The target was the halobacterial output domain-containing protein from Halobacteria.

Target sequence: MDRLFPATYSAGDPRSNVVENGTSHRIDDDETPVQVVVDAVATAENQDATSLSPIYNVVASDALNRLLADNQGDVEVSFTYHGYQVAASSAEVVLKPVE

Starting minibinder: DEARVIRFELDEGRMKFQVRLDDDGEIYIEVYARTKDPDRLRRIRDDARELIEHAIRIYERRRARRRRRRSQ

Computed backbone of the complex, before any changes:
């Protein structure tokens, strides 16, 4: 393979202190933060989303979605899910594996 | 090994709500607010309350399984 394809989206963005080893996942207009968190972790684990423990066992899904949607740009939530450190905002989700 | 209570602190103009659920860091939730507007901060606090209360209930359920929590 002679083309470079970034495997991860790393920190170095001039915005806030983004996790440098983290993988960034945009939240599109037709998605919720919780959807993106679960899908990103499932992809990182190479599993179906239905095979993961429910995110409700860590965070209240509706509360997380409302908090981020109602306060766009003003709020970031960080938590651990399925062995990943997650940082979620209204625009993106960043995953970093927990050592 | 008590769950840390929610605390409010100002760090470089940010308000942080923090729950640290045990010494192993099994559940660790932080909410960061990037605004200094008091009305927005109060709304963020109120919106975050459900999230944090849910995390505390999860922690208490897990702790009860490990320690045989007293029934009422």
């Amino acid at each position: 393979m002679d083309r470079l394809f970034p495997a991860t989206y790393s920190a170095g963005d001039p915005r806030s202190n983004v996790v440098e080893n983290g993988t960034s996942h945009r939240i599109d207009d037709d998605e919720t933060p919780v959807q993106v968190v679960v899908d990103a972790v499932a992809t990182a684990e190479n599993q179906d989303a239905t095979s993961l423990s429910p995110i409700y066992n860590v965070v209240a899904s509706d509360a997380l979605n409302r908090l981020l949607a109602d306060n766009q740009g003003d709020v970031e939530v960080s938590f651990t899910y399925h062995g990943y450190q997650v940082a979620a905002s209204s625009a993106e989700v960043v995953l970093k594996p927990v050592e | 090994d008590e769950a840390r209570v929610i605390r409010f602190e100002l760090d470089e103009g940010r308000m942080k709500f923090q729950v640290r659920l045990d010494d192993d860091g099994e559940i660790y939730i932080e909410v960061y607010a990037r605004t200094k507007d008091p009305d927005r901060l109060r709304r963020i606090r109120d919106d975050a309350r459900e999230l944090i209360e849910h995390a505390i209930r999860i922690y208490e359920r897990r702790r009860a399984r490990r320690r045989r929590r007293r029934s009422q």

Every structure and binding effect described here was computed, not measured.

The first variant carried the substitutions R40Q and L51I. In the binder's helix, Arg40 had formed a salt bridge with target Asp74, and Leu51 had rested against target Ala63 and Leu64. As far as predicted binding went, the pair was neutral, and the starting design remained the running best. Gln40 hydrogen-bonded to target Asn71 and Asp74, while Ile51 kept only Ala63. The new hydrogen bonds may have offset the lost contacts.

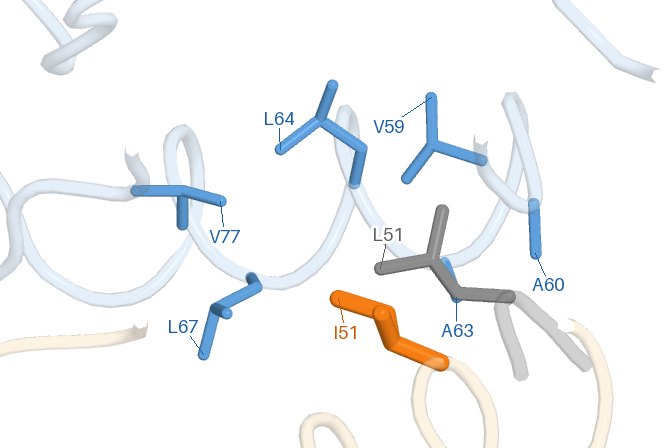
L51I near target Ala63 and Leu64, with the old side chain gray, the new one orange and target residues blue. Each close-up shows one of several predicted models, with close polar atoms joined by dashes; the text follows the consensus of the predictions, so the two can differ.

Y32H and E50L came next. Binder Tyr32, in the third strand, had paired backbone to backbone with target Glu76, and binder Glu50 had formed a salt bridge with target Arg66. The prediction was that they did essentially nothing to binding, and neither was kept. The binder shifted, and Leu50 only grazed the target. His32 retained the strand pairing, which needs no particular side chain and may explain the tolerance.

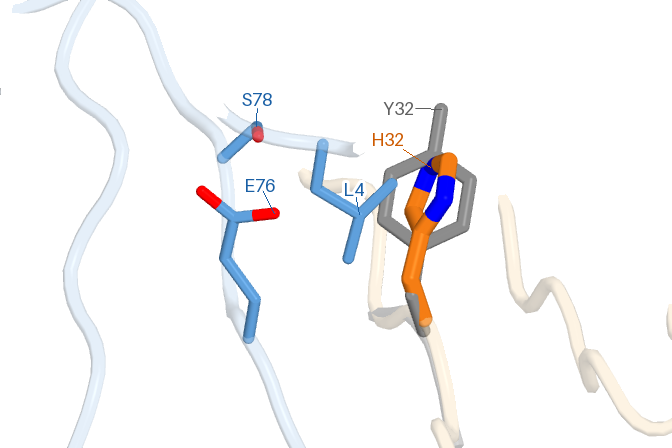
Y32H beside target Leu4, Glu76 and Ser78.

V31T and L51M altered two nonpolar binder residues: Val31 had touched target Leu67 and Val77, and Leu51 target Ala63 and Leu64. For predicted binding, the combination was harmful, and it was dropped. Met51 kept its partners and added Leu67, which Thr31 lost. A hydroxyl among hydrocarbon groups or methionine's greater flexibility could each have been the cost.

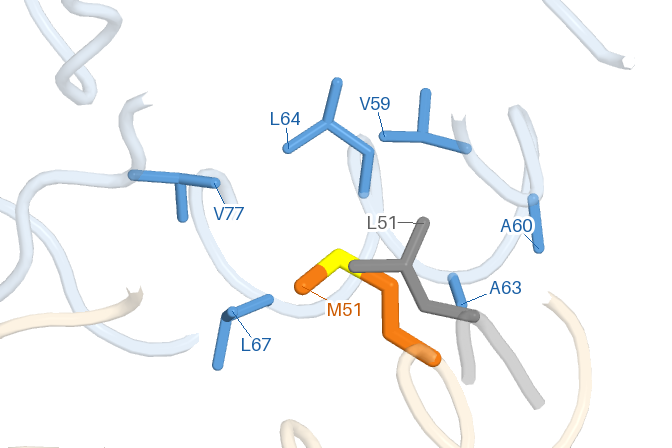
L51M among target Ala63, Leu64 and Leu67.

Another variant combined R34Y and H54R. Binder Arg34 had paired with the backbone of target Asp74 and formed a salt bridge with Glu76; binder His54 had hydrogen-bonded to the backbone of target Tyr56 and touched Val59 and Ala60. In the model, the substitutions appeared to have no real effect on binding and were not retained. Tyr34 preserved the pairing and hydrogen-bonded to Glu76. Arg54 gave up Tyr56 and Val59 for a salt bridge with target Asp62, but lay near the like charge of target Arg66, so gains and losses plausibly cancelled.

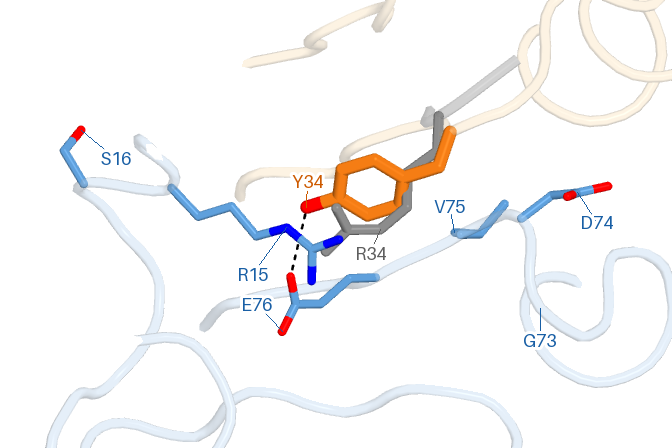
R34Y beside target Asp74 and Glu76.

R7Y, I27P, V31I and E53R were made together. Of the binder residues replaced, only Val31 had made steady contact, with target Leu67 and Val77. By the computation, the set probably improved binding, and it became the running best. In a shifted pose, Tyr7 lay against target Ala7 and Tyr9, Ile31 kept Val77, and binder Tyr28 hydrogen-bonded to the backbone of target Val58. The added aromatic surface may have helped, though no substitution could be credited alone.

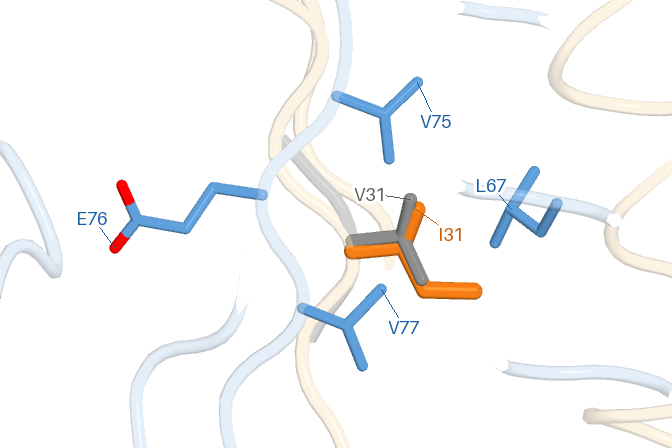
V31I near target Leu67 and Val77, with the old binder laid onto the new pose.

A33F and L51S enlarged binder Ala33, which had brushed target Asp74, and shortened Leu51, which had met target Ala63 and Leu64. They yielded a binder predicted to grip the target far less firmly than the running best, and were discarded. No reliable complex emerged, so contacts offered no explanation. Phenylalanine may have crowded the paired strands, or serine left a nonpolar patch uncovered.

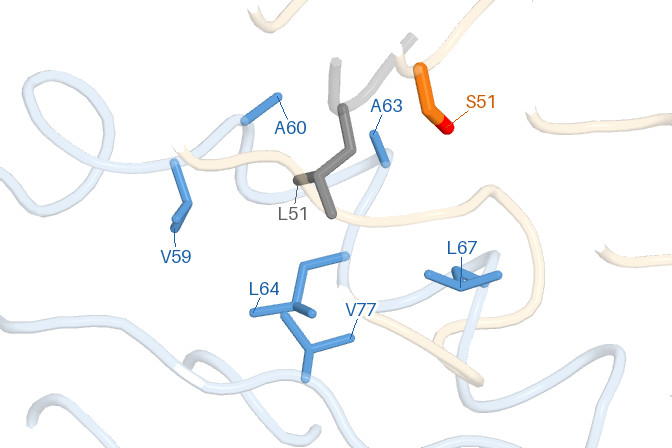
L51S near target Ala63 and Leu64, with the variant laid onto the earlier design's pose.

I31Y and R34T both fell in the binder's third strand, where Ile31 had touched target Val77 and Arg34 had engaged target Asp74 and Glu76. Where modelled binding was concerned, the pair was highly detrimental, and the running best stood. The variant could not be placed with confidence. Tyrosine was perhaps too large for a site that had accepted valine and isoleucine, although the loss of the arginine could also have mattered.

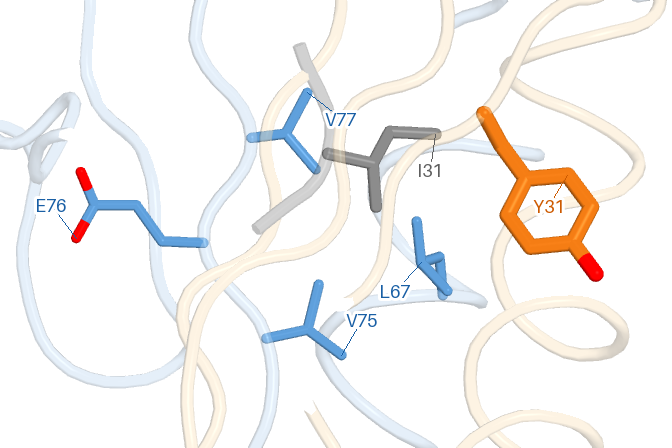
I31Y near target Leu67 and Val77, with the variant laid onto the earlier design's pose.

A3S and Y28P changed two binder loops. Ala3 had made no lasting contact, whereas Tyr28 had leaned on target Val58 and bonded to its backbone. The predicted verdict was enhanced binding, and both were carried forward. Pro28 only skimmed target Val58 and Phe79, but the binder moved: its Ile29 left target Val59 for Val77, and its Arg43 bonded to the backbone of target Asp70. Proline may have stiffened the approach to the pairing strand, though its effect was not separated from that of Ser3.

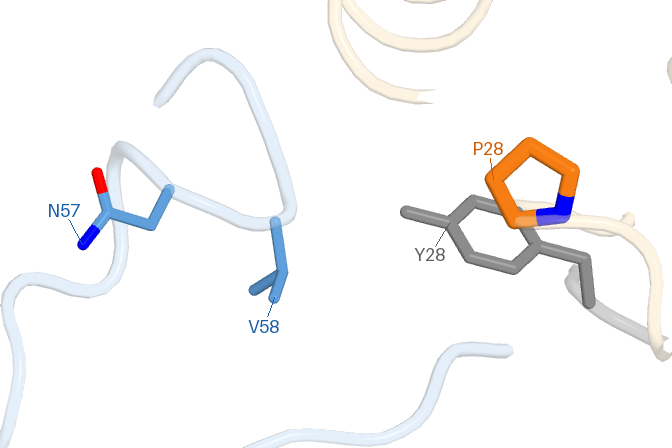
Y28P beside target Asn57 and Val58.

P38S and E50D lay in the binder's helix, where Pro38 had no steady partner and Glu50 had rested on target Ala63. For binding, the pair was computed to be harmful and was set aside. Ser38 likewise found no partner, and Asp50 scarcely reached target Ala63 and Arg66. Lost packing was a possible cause, but similarly faint contact from Leu50 had been tolerated earlier, so the contacts did not settle the matter.

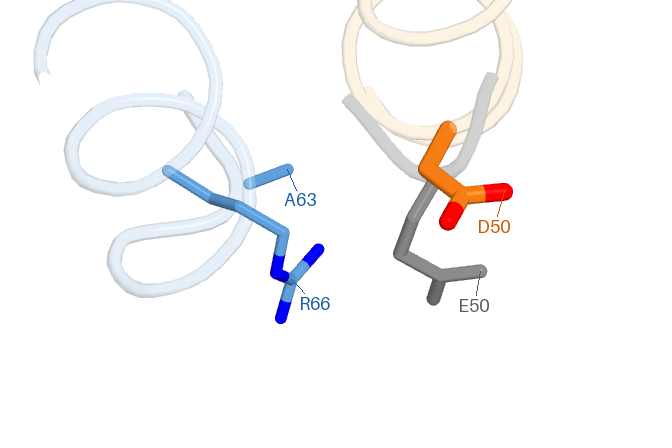
E50D beside target Ala63 and Arg66.

E26R and D47L removed two acidic binder residues. Glu26 had lacked a steady contact; Asp47 had hydrogen-bonded to target Asn71 while lying close to the like charge of target Asp70. The substitutions appeared to improve predicted binding, giving a new running best. The pose shifted, Leu47 settled against target Ala63, Arg66 and Leu67, and Arg26 just reached target Gln85. Binder Arg43 gained a salt bridge with Asp70, and binder Lys16 met target Phe5. Exchanging repulsion for nonpolar packing seemed the likeliest reason, although Arg26 may also have suited this acidic target.

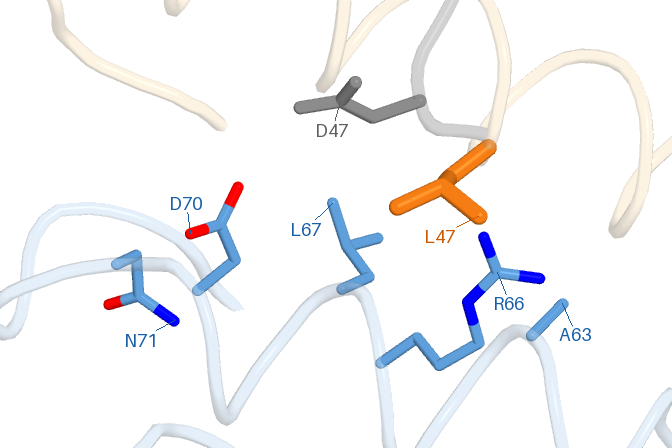
D47L among target Ala63, Arg66, Leu67 and Asp70.

F8E, R20F, E50F and I58S followed. In the binder, Phe8 had grazed target Tyr9, Arg20 had no steady partner, Glu50 had touched target Ala63, and Ile58 had covered target Asn57 and Val58. According to the model, the set probably impaired binding severely, and it was rejected. Phe50 met target Ala60 and Ala63, Ser58 made only a hydrogen bond to the backbone of Asn57, and Glu8 and Phe20 did not engage the target. Losing the isoleucine's packing may have been costly, as may placing a charge in the binder's first strand.

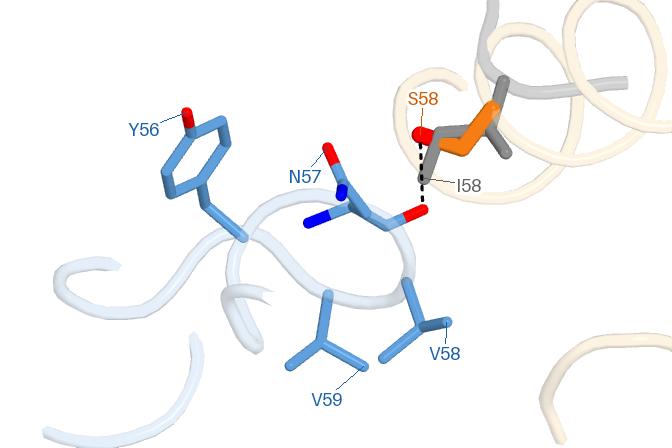
I58S beside target Asn57 and Val58.

The next variant held I6V, E30K, R43K and L51M. Binder Ile6 had made no steady contact, Glu30 had bonded to target Ser78, Arg43 had formed its salt bridge with target Asp70, and Leu51 had spanned target Ala60, Ala63 and Leu64. The resulting binder was expected to grip less firmly than the running best and was not kept. Lys30 retained only the backbone pairing, Lys43 lost Asp70, and Met51 lost Ala60. Several small losses may have added up; conserving the charge at position 43 had not conserved the salt bridge.

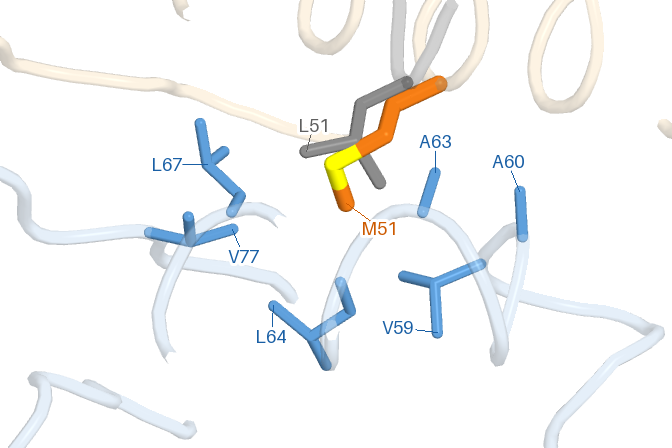
L51M among target Ala60, Ala63 and Leu64.

K16V, Y32T, A33E and R43K were then combined. Binder Lys16 and Tyr32 had lain against target Phe5 and Leu4 respectively, Ala33 had brushed target Asp74 and Val75, and Arg43 had held target Asp70. As far as predicted binding went, the set was strongly detrimental and was abandoned. With no trustworthy pose, the cause remained open. Glu33 would have brought a negative charge near Asp74, while the other substitutions put existing contacts at risk.

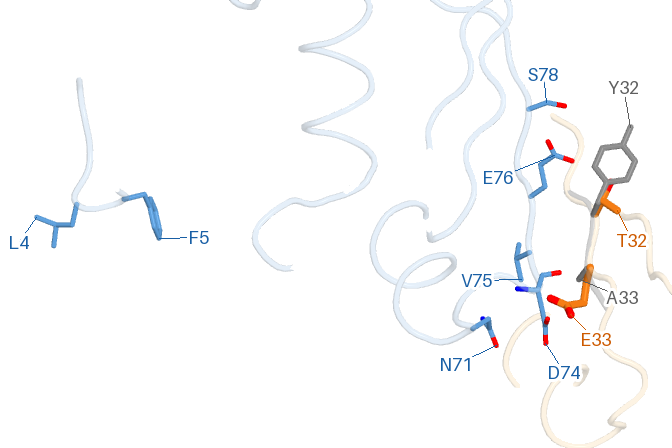
Y32T and A33E near target Leu4, Asp74 and Glu76.

Y32R was paired with Y59F. Binder Tyr32 had touched target Leu4 while pairing with the backbone of Glu76; binder Tyr59 had no regular contact. The prediction was greatly reduced binding, leaving the running best unchanged. Arg32 kept the backbone pairing but not Leu4, and the binder also lost its contact with target Phe5 and its salt bridge to Asp70. As Phe59 stayed out of the interface, the missing ring at position 32 was the likelier cause.

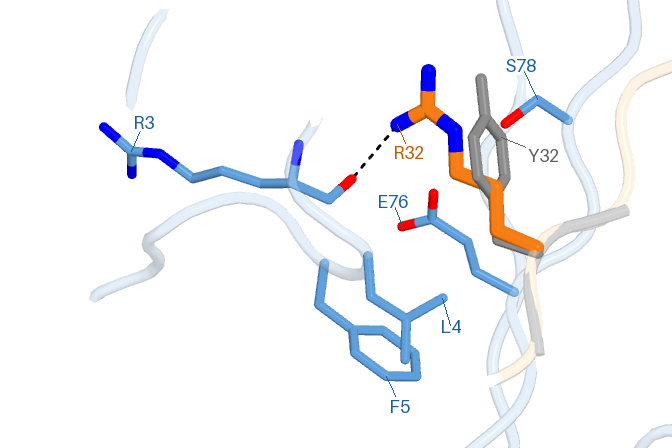
Y32R near target Arg3, Leu4, Phe5 and Glu76.

Y32R then appeared with A64R, replacing the ring that had met target Leu4 and a binder helix alanine with no steady partner. For modelled binding, this pair was very harmful and was dropped. The binder shifted and its Arg40 bonded to the backbone of target Asp70, but Arg64 found no partner, and target Leu4 and Phe5 were again released. The recurrence pointed toward the shared substitution.

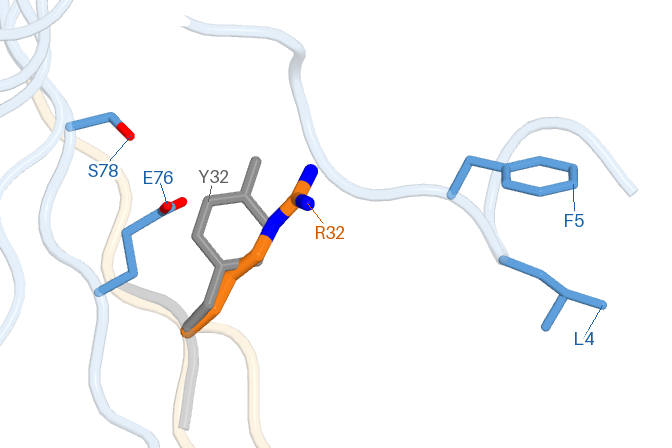
Y32R near target Leu4, Phe5 and Glu76.

E30F, I31L, I44V and L51A involved both strand and helix. Binder Glu30 had bonded to target Ser78, Ile31 had touched target Val77, Ile44 target Leu67 and Val75, and Leu51 target Ala60, Ala63 and Leu64. The set appeared to impair predicted binding greatly and went no further. No dependable pose was available to explain it. Trimming two helix side chains may have left gaps in the nonpolar center of the interface.

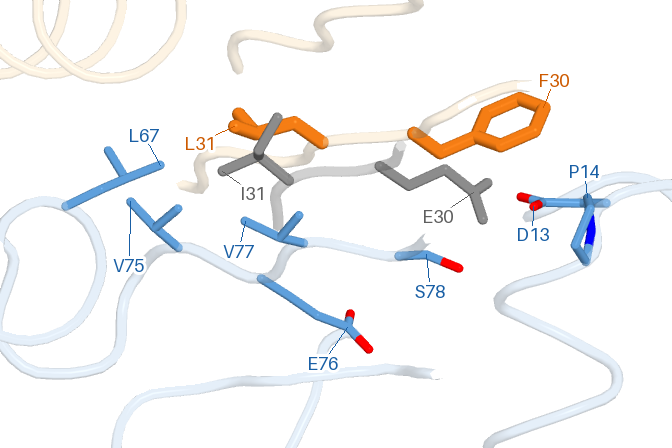
E30F and I31L near target Leu67, Val77 and Ser78.

R40Q and L51V replaced the binder arginine that had formed a salt bridge with target Asp74 and the leucine that had spanned target Ala60, Ala63 and Leu64. By the computation, the pair probably weakened binding a great deal, and it was not adopted. In a shifted pose, Gln40 bonded to target Asn71 and Asp74, Val51 reached only Ala63, and the contact with target Phe5 and salt bridge to Asp70 disappeared. R40Q had been tolerated alongside L51I, suggesting that valine was too small, although that comparison came from a different background.

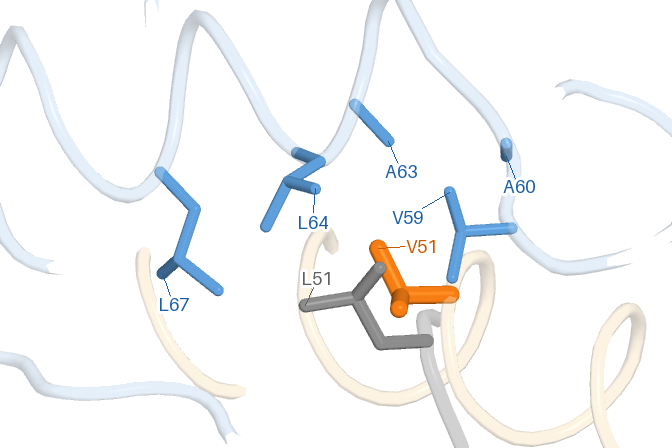
L51V among target Ala60, Ala63 and Leu64.

Y32R was also combined with R66A. Binder Tyr32 had lain on target Leu4, while the binder's own Arg66 had made no steady contact. They yielded a binder predicted to grip far less firmly than the running best, which was retained. Arg32 now formed a salt bridge with target Glu76, yet target Leu4 and Phe5 were lost again, and binder Leu47 left target Ala63. An ion pair apparently could not replace the aromatic packing.

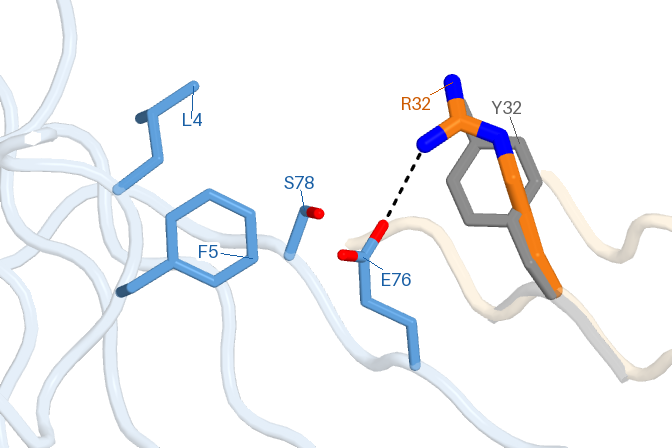
Y32R beside target Leu4, Glu76 and Ser78.

The best design overall carried A3S, R7Y, E26R, I27P, Y28P, V31I, D47L and E53R. It was predicted to bind far better than the starting design, with a confidently modelled interface.

Final sequence: DESRVIYFELDEGRMKFQVRLDDDGRPPIEIYARTKDPDRLRRIRDLARELIRHAIRIYERRRARRRRRRSQ

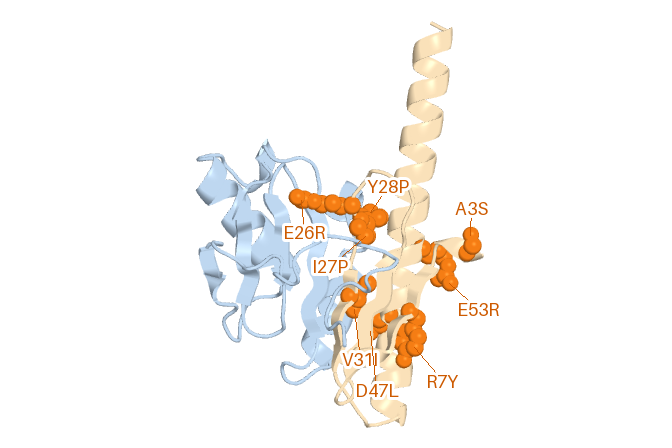
The whole final complex, with the target pale blue, the binder pale orange and side chains that differ from the start as orange spheres.

The predictions favored a binder that paired a strand with the target's and laid a helix alongside. Binder positions 30, 32 and 34 made the backbone bonds to target Ser78, Glu76 and Asp74, with Ile29 and Ile31 on target Val77. Position 32 appeared to want a ring: histidine was tolerated early, and tyrosine ultimately covered target Leu4 while binder Lys16 met Phe5. On the helix, the favored side chains were sizeable and aliphatic, with Ile44, Leu47 and Leu51 over the target patch around Ala63, Leu64 and Leu67, and Ile58 on target Asn57 and Val58. At the edges, binder His54 bonded to the backbone of target Tyr56, and Arg40 and Arg43 matched target Asp74 and Asp70.

The predictions most consistently disfavored arginine at binder position 32 and small residues at 51. More tentatively, since substitutions always came in groups, they argued against an acid at 47, threonine or tyrosine at 31, bulk or negative charge at 33, lysine at 43, methionine at 51 and serine at 58.